The target here is a GIY-YIG domain-containing protein from bacteria; this fold is best known from DNA-cutting enzymes. The binder is a nanobody of 122 residues, numbered sequentially along the chain. The effects described below all come from a structure prediction model's scoring of the interface, and the structures are computed too, so nothing here is measured.

Target sequence: MYFVYVLLSLKDKKFYIGFTYNVEKRLEQHNNGESKSTRPRRPFELVYYEGFKYKGDAINQELFYKSSQGRRMLKSRLKTVIERDKSTRGAGVANRNRL

Starting nanobody: QVQLVESGGGLVQAGGSLRLSCAASGRTSGVLLRGWFRQAPGKERDIVAAILIASGSPYYADSVKGRFTISRDNAKNTVYLQMNSLKPEDTAVYYCNAVILSETDFSTYESWGQGTQVTVSS

Predicted complex (target, then binder):
């Protein structure tokens, strides 16, 4: 199985979209700083993934999510994630506890 | 370690054409796909086109379908973006990238070029 996955950067509140064979291990690699491009954006939370039998289908979906249209679709499908971050991640800490 | 160098950007009138090139050097084995992204001022970096290196199968963002063509020359480790019928909204810095699939750690890794400016005047 080939996976397209979506991470939320807890630092900048933007998505990171990637492709992997192993979503759990790849999330660990990002949060351990093993990917140069995402290292300054840590920590990350896994918020969505899709499994595909064929690599070509996973790659096409990943590329779509890297477009403006694809990002809008992800935001519309992940409304709970977005609303939680707007309310300062569940209102439980520092600035978020004031909610 | 893949190094990528873009060329071919510049100023062009609306309706005109440009051809971008992206030469790859260094360790190019294991490259799964090569792509072009663009970033306009105040916007996120968006996919433009990509090509699977083994098959030559292309992908295009809807905004460029029918106007842009991605192609490859594997002997030169070079990817091209032919941009026709250019519009002012195509103005951006264009970046090429390479995606390497590591079979040993189940991950993709990306390398990026420095970018080349494309400016389309009306």
């Amino acid at each position: 199985m080939y996976f397209v996955y979506v991470l939320l950067s807890l630092k900048d509140k933007k998505f990171y979209i990637g492709f992997t064979y192993n979503v759990e291990k790849r999330l660990e690699q990002h949060n351990n700083g093993e990917s140069k491009s995402t290292r300054p954006r840590r920590p990350f939370e896994l918020v969505y993934y899709e499994g595909f039998k064929y690599k070509g289908d996973a790659i096409n979906q990943e590329l779509f999510y890297k477009s403006s249209q694809g990002r809008r679709m992800l935001k519309s499908r992940l409304k709970t994630v977005i609303e939680r971050d707007k309310s300062t991640r569940g209102a439980g800490v520092a600035n978020r506890n004031r909610l | 370690q893949v190094q990528l160098v873009e060329s071919g950007g510049g100023l062009v009138q609306a309706g005109g054409s440009l051809r971008l090139s992206c030469a790859a050097s260094g360790r190019t084995s294991g490259v799964l796909l090569r792509g072009w992204f663009r970033q306009a001022p105040g916007k996120e970096r968006d996919i433009v086109a990509a090509i699977l290196i083994a098959s030559g199968s292309p992908y295009y963002a809807d905004s460029v379908k029918g106007r842009f063509t991605i192609s490859r020359d594997n002997a030169k480790n070079t990817v091209y973006l032919q941009m026709n019928s250019l519009k002012p909204e195509d103005t951006a810095v264009y970046y090429c990238n390479a995606v390497i699939l590591s079979e040993t750690d189940f991950s993709t890794y990306e390398s990026w070029g420095q970018g080349t400016q494309v400016t389309v005047s009306s």

The site on the target combines a helical face with a nearby strand edge. The helices offer greasy I59 and L63 among charged R26, K55, E62, K66 and R71. The strand edge offers F19 and T20, with Y21 just beyond. In the starting model, the nanobody's CDR3 lies along F19 to Y21 and reaches R26. Its CDR1 and CDR2 cover I59 and L63, and its framework residues E44, D46 and I47 hold the K66 to R71 end.

Each variant below is compared with the parent, meaning the best design so far.

## Trial 1: V99Q

If the parent acquires V99Q, in CDR3, which direction would binding move?

Result: Upward, most likely; V99Q is predicted to bind better and becomes the new parent. V99 makes no steady contact with the target, while Q99 lightly touches E62, L63 and K66. A likely reason is that a polar side chain suits this charged neighborhood better than a greasy one.

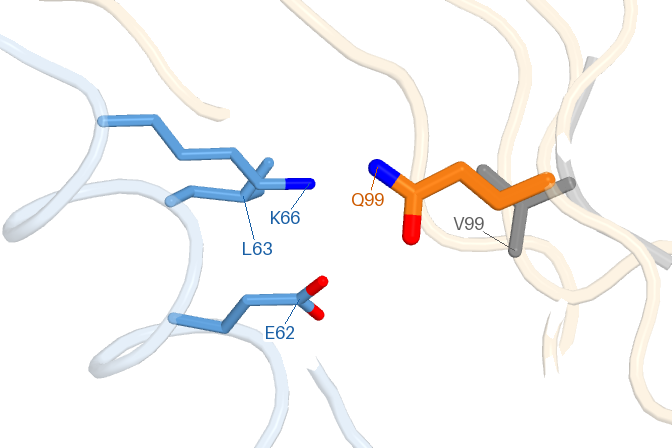
V99Q beside target residues E62, L63 and K66, with the old side chain in gray, the new one in orange and the target in blue. In every panel, a dashed line is a polar contact in that particular model; the text counts only contacts that most of the models share.

## Trial 2: Y59K

Would Y59K, in CDR2, disrupt binding to the target?

Result: Yes, Y59K is predicted to disrupt binding badly, and the parent stays. Y59 packs against L63 and its side chain hydrogen-bonds to the backbone of F64. K59 keeps only the L63 contact, and the binder's L52 loses I59. Placing a positive charge against greasy L63 is probably part of the cost.

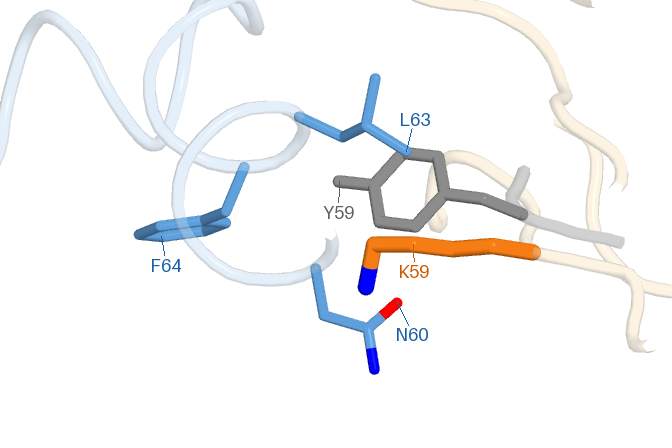
Y59K near target residues N60, L63 and F64.

## Trial 3: S107H

Judge the S107H variant, changed in CDR3: does binding to the target drop?

Result: No, S107H is predicted to hold steady, and the parent is kept. S107 rests against R26. H107 does the same and adds a hydrogen bond to T20. The extra bond brings no predicted gain, and the contacts don't show why.

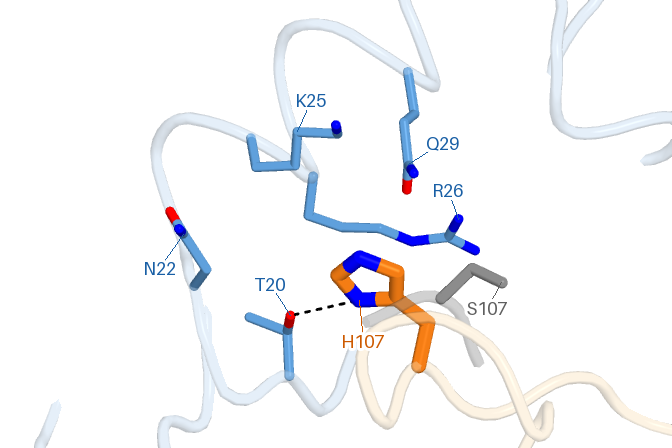
S107H near target residues T20, R26 and Q29.

## Trial 4: Q99V, E103D and F106L

What is the expected outcome of Q99V, E103D and F106L, all in CDR3, on complex formation with the target?

Result: With Q99V, E103D and F106L together, complex formation is predicted to be strongly disfavored, so the parent stays. In the parent, Q99 and E103 make light contacts, while F106 packs on Y21 and N22 and its backbone hydrogen-bonds to T20. In the variant, none of the three new residues is placed with confidence. The trial can't say which mutation matters most.

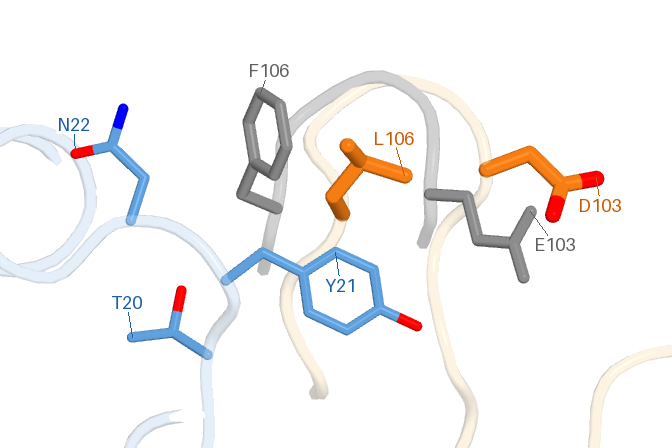
F106L and E103D near target residues T20, Y21 and N22.

## Trial 5: Q99Y

Give a verdict on Q99Y, in CDR3: tighter, looser or same binding?

Result: Looser, by prediction; Q99Y is not carried forward. Q99 only brushes E62, L63 and K66, whereas Y99 hydrogen-bonds to both E62 and K66. On paper that is an improvement, so the local contacts don't explain the drop. The ring's bulk may be a poor fit here.

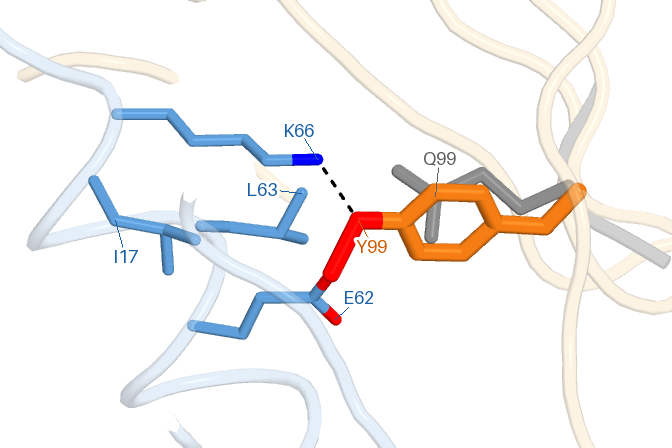
Q99Y near target residues E62, L63 and K66.

## Trial 6: F106G

We are deciding which designs to keep, so should the F106G variant, changed in CDR3, bind the target worse than the parent?

Result: No, F106G is predicted to bind better, and it becomes the new parent. F106 packs on Y21 and N22, and G106 gives up that packing. Its backbone still hydrogen-bonds to T20 and now pairs with the backbone of Y21. The useful part of this position may therefore be its backbone, with the large ring dispensable.

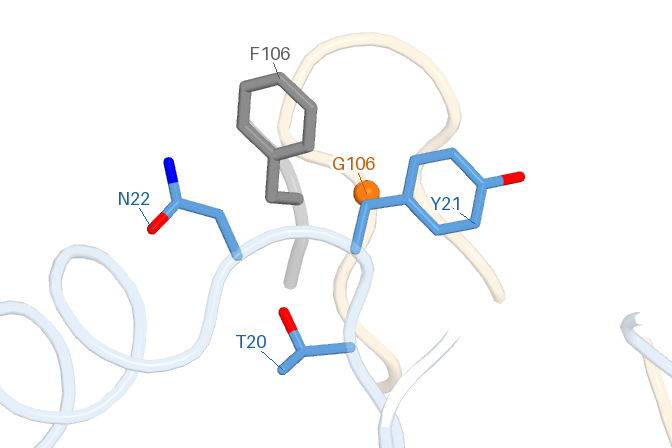
F106G near target residues T20, Y21 and N22.

## Trial 7: Y59S, L101F and T108N

Suppose the parent acquires Y59S in CDR2 plus L101F and T108N in CDR3. Which direction would binding move?

Result: Sharply downward, most likely; the Y59S, L101F and T108N variant is dropped. S59 loses the packing on L63 and only grazes N60. F101 gains broad packing on Y2, F19, Y21 and K55. N108 loses T108's hydrogen bonds to F19 and R26, keeping faint contact. The gain at 101 doesn't rescue the set, and the blame can't be divided among the three.

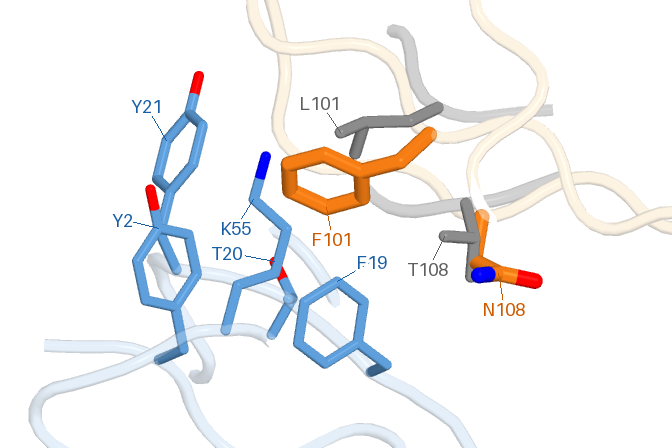
L101F and T108N near target residues Y2, F19, Y21 and K55.

## Trial 8: L33T, Y59F and S107H

Would L33T in CDR1, Y59F in CDR2 and S107H in CDR3 together disrupt binding to the target?

Result: No, L33T, Y59F and S107H together are predicted to enhance binding, and this variant becomes the new parent. T33 touches I59 and L63 only lightly, where L33 packs on L63. F59 packs on F64 as well as L63. H107 packs on T20 and R26 and hydrogen-bonds to R26. The improvement belongs to the trio, since nothing here separates its members.

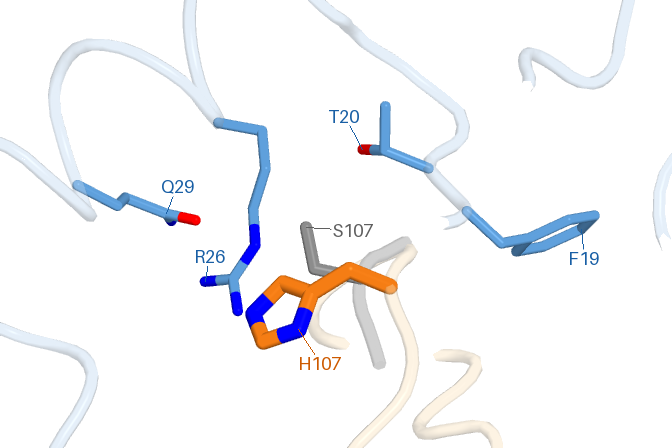
S107H near target residues T20, R26 and Q29.

## Trial 9: F59Y, Q99R and L101V

Judge the variant carrying F59Y in CDR2 plus Q99R and L101V in CDR3: does binding to the target drop?

Result: Yes, with F59Y, Q99R and L101V it is predicted to drop a long way, and the parent stays. Y59 still packs on L63 and hydrogen-bonds to the backbone of F64. R99 forms a salt bridge with E62, but its positive charge also sits close to K66. V101 keeps Y21 and loses F19 and K55, as might be expected of a smaller side chain. The three effects remain tangled.

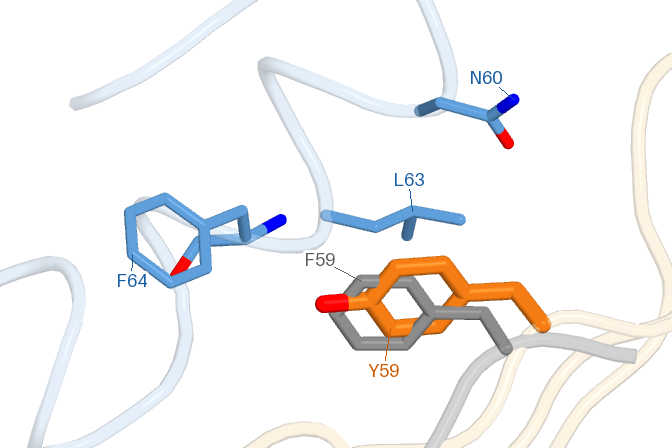
F59Y near target residues N60, L63 and F64.

## Trial 10: E110D

What is the expected outcome of E110D, in CDR3, on complex formation with the target?

Result: E110D is predicted to leave complex formation about unaffected, and the parent is kept. E110 forms a salt bridge with K66, and D110 makes no steady contact. Aspartate has the same charge on a shorter side chain, so it may not reach. The salt bridge seems to add little to the prediction.

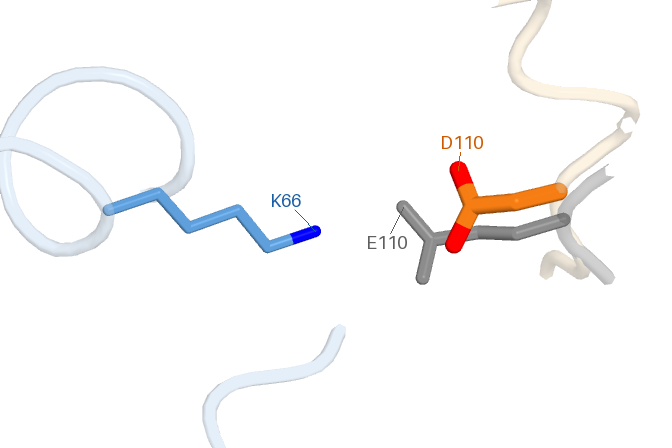
E110D near target residue K66.

## Trial 11: Q99F

Give a verdict on Q99F, in CDR3: tighter, looser or same binding?

Result: Looser, by prediction; Q99F is not kept. In the current parent, Q99 hydrogen-bonds to E62. F99 trades that bond for packing on E62, L63 and K66. A greasy ring is probably a poor partner for two charged neighbors.

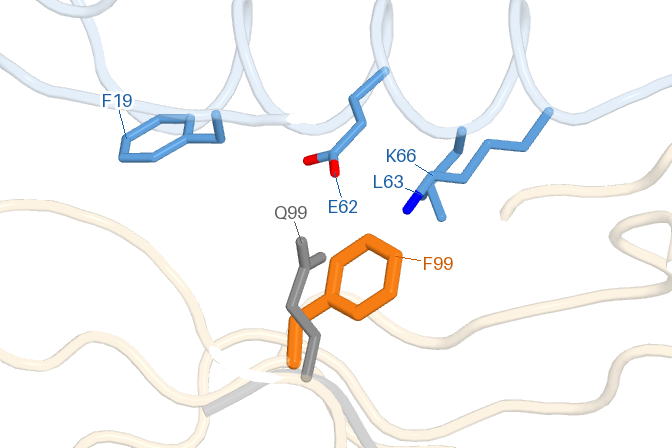
Q99F near target residues F19, E62, L63 and K66.

## Trial 12: F59Y

Should we expect the F59Y variant, changed in CDR2, to bind the target worse than the parent?

Result: No, F59Y is predicted to bind about the same, and the parent stays. F59 and Y59 both pack on L63 and F64. The two rings are close in size, which likely explains the match.

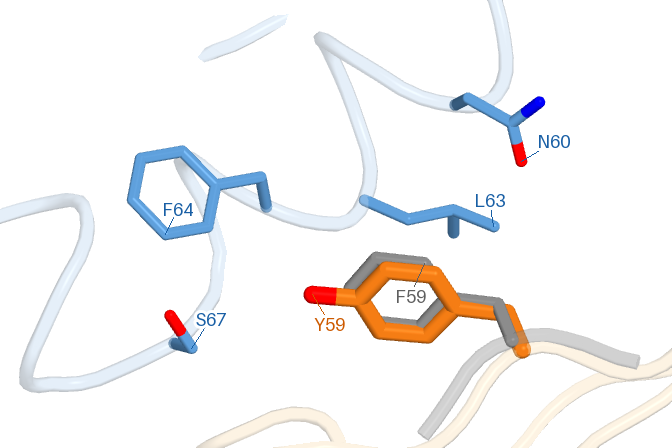
F59Y near target residues L63, F64 and S67.

## Trial 13: Q99Y

Q99Y returns, now on a parent that carries G106 and H107. Which direction would binding move?

Result: Sharply downward, most likely; Q99Y is again set aside. Y99 keeps the hydrogen bond to E62, adds one to the backbone of F19, and packs on both residues. Meanwhile G106 loses its backbone hydrogen bonds to T20 and Y21. Perhaps the bulky ring gains its own contacts at the loop's expense.

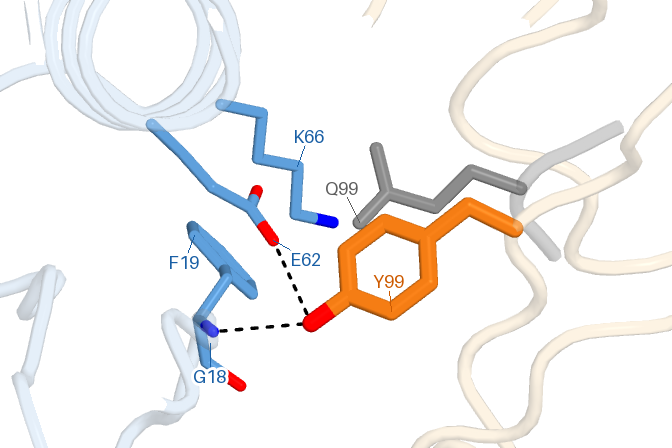
Q99Y near target residues G18, F19, E62 and K66.

## Trial 14: F59L

Would F59L, in CDR2, disrupt binding to the target?

Result: Yes, F59L is predicted to weaken binding, and the parent stays. L59 still packs on L63 but loses F64, and the binder's D62 loses its hydrogen bond to Q69. Leucine is greasy but lacks the ring, so it probably covers less of this patch.

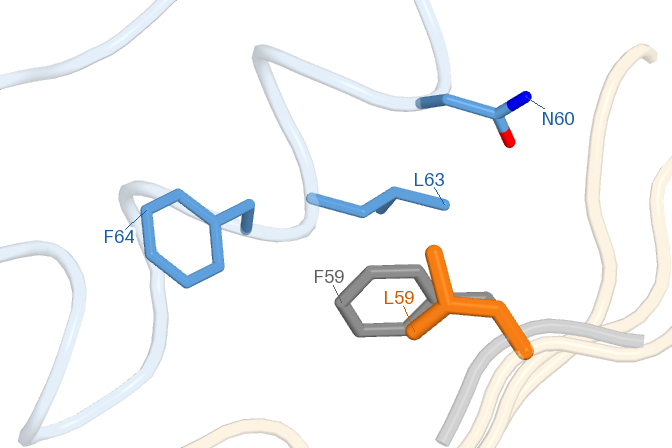
F59L near target residues N60, L63 and F64.

## Trial 15: F59S

Judge the F59S variant, changed in CDR2: does binding to the target drop?

Result: Yes, F59S is predicted to drop binding heavily, and it is not carried forward. S59 barely reaches L63 and misses F64, and D62 again loses Q69. Serine is small and polar, likely a poor replacement for a ring on a greasy patch.

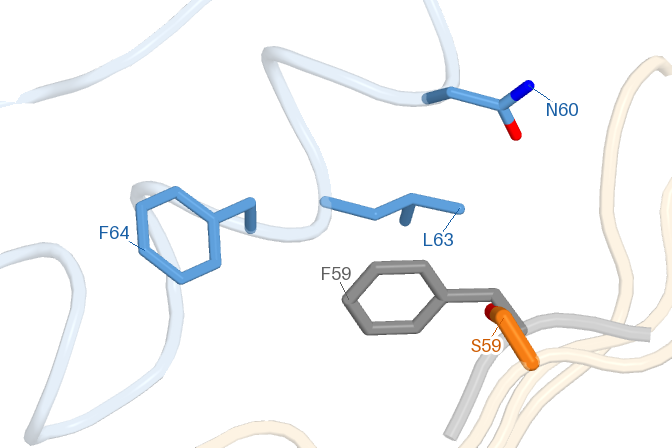
F59S near target residues N60, L63 and F64.

## Trial 16: Q99V

What is the expected outcome of Q99V alone, in CDR3, on complex formation with the target?

Result: With Q99V, complex formation is predicted to be disfavored, so the parent stays. V99 loses the hydrogen bond to E62 and makes no steady contact. Valine's side chain can't form hydrogen bonds, which probably matters here. New hydrogen bonds from H107 to Q29 and from T108 to the backbone of F19 don't make up for it.

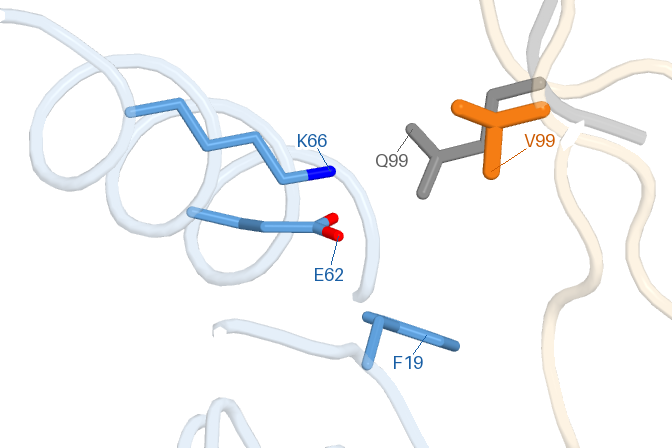
Q99V near target residues F19, E62 and K66.

## Trial 17: G106F

Give a verdict on G106F, in CDR3: tighter, looser or same binding?

Result: Looser, by prediction; G106F is not kept. F106 retains both backbone hydrogen bonds, to T20 and Y21, and adds packing on Y21. However, the binder's E103 loses its hydrogen bond to Y21 and its salt bridge with K55. The ring's bulk may crowd out E103.

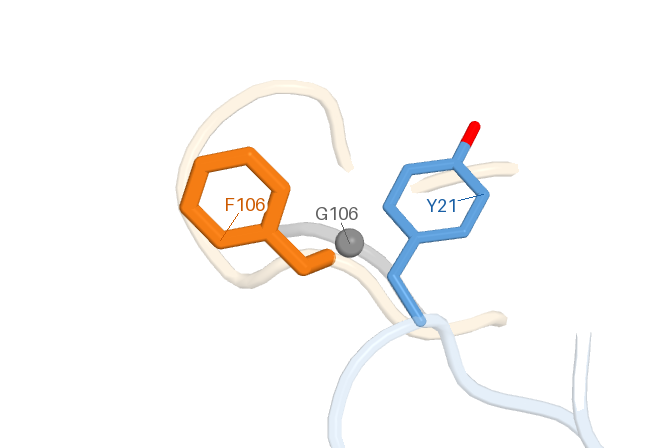
G106F near target residue Y21.

## Trial 18: L32F

Should the L32F variant, changed in CDR1, bind the target worse than the parent?

Result: Yes, L32F is predicted to bind worse, and the parent stays. L32 and F32 both pack on I59, so the direct contact survives. The losses are in CDR3: E103 lets go of Y21 and K55, and G106 loses its bond to T20. The larger side chain may disturb that loop.

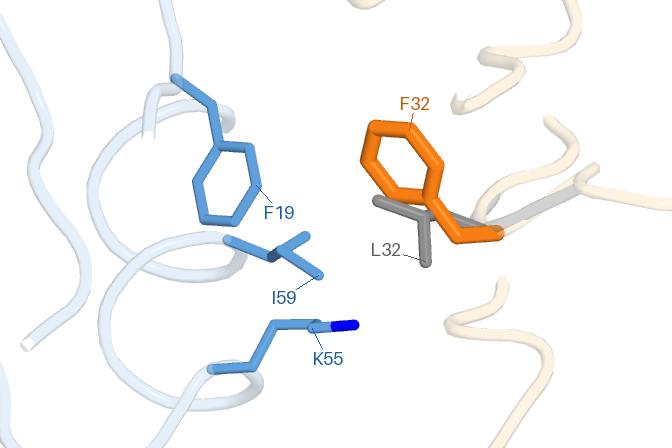
L32F near target residues F19, K55 and I59.

## Trial 19: L52S, F59W and E103M

Suppose the parent acquires L52S and F59W in CDR2 plus E103M in CDR3. Which direction would binding move?

Result: Sharply downward, most likely; the L52S, F59W and E103M variant is dropped. S52 only grazes I59, where L52 packs. W59 still packs on L63 and F64. M103 lacks E103's charge and loses both the salt bridge with K55 and the hydrogen bond to Y21. Each change could contribute, and the trial can't rank them.

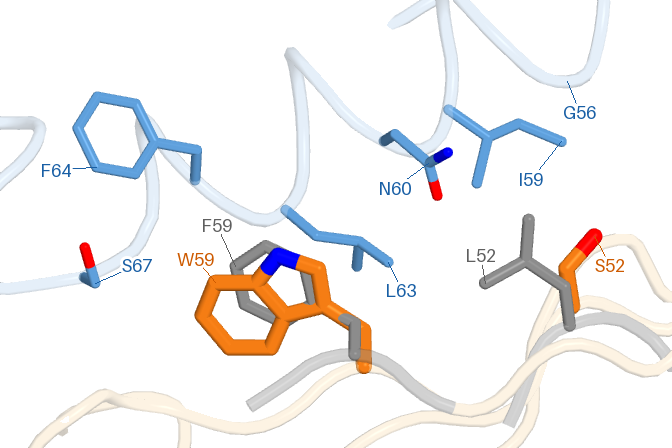
F59W and L52S near target residues I59, N60, L63 and F64.

## The final design

The overall best is the variant from trial 8, which carries L33T, Y59F, V99Q, F106G and S107H relative to the start. It is predicted to bind far better than the starting design.

Final nanobody: QVQLVESGGGLVQAGGSLRLSCAASGRTSGVLTRGWFRQAPGKERDIVAAILIASGSPFYADSVKGRFTISRDNAKNTVYLQMNSLKPEDTAVYYCNAQILSETDGHTYESWGQGTQVTVSS

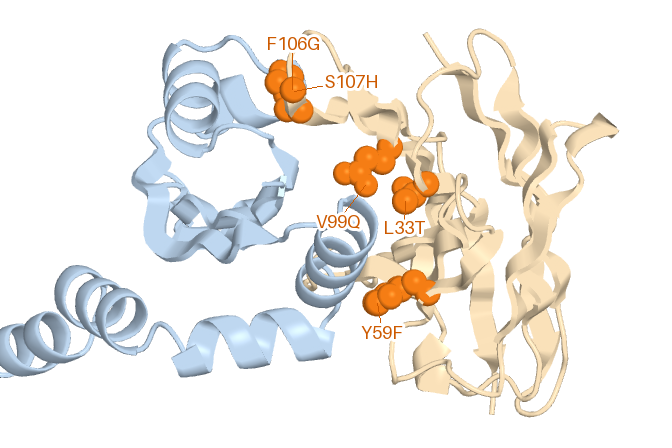
The whole final complex, with the target in pale blue, the binder in pale orange and the side chains that differ from the start as orange spheres.

## What this target wants from a binder

The predictions favor a flat aromatic at binder position 59, over the target's L63 and F64. Phenylalanine and tyrosine score alike there, leucine is weaker, and lysine and serine are much weaker. Tryptophan was tried only alongside other mutations, so it remains open.

At position 99, near E62 and K66, they favor glutamine: polar, uncharged and without a ring. Valine, phenylalanine and tyrosine each fall short alone, even when tyrosine makes more contacts. Arginine appears only in a poor combination.

At position 106, the predictions favor glycine over phenylalanine, with the backbone meeting T20 and Y21. At position 32, they favor leucine over phenylalanine on I59.

Other positions are less settled. L52 on I59, L101 along F19, Y21 and K55, and E103 with Y21 and K55 look useful in the model, but their replacements were tested only in groups. Histidine at 107 is neutral alone, and the benefit of threonine at 33 is never isolated. Shortening E110 costs little, despite its salt bridge with K66.

The broad advice is to avoid charge or small polar groups over L63, and bulky rings at 99 and 106. It also pays to be wary of counting contacts: several variants gain them and are still predicted to bind worse.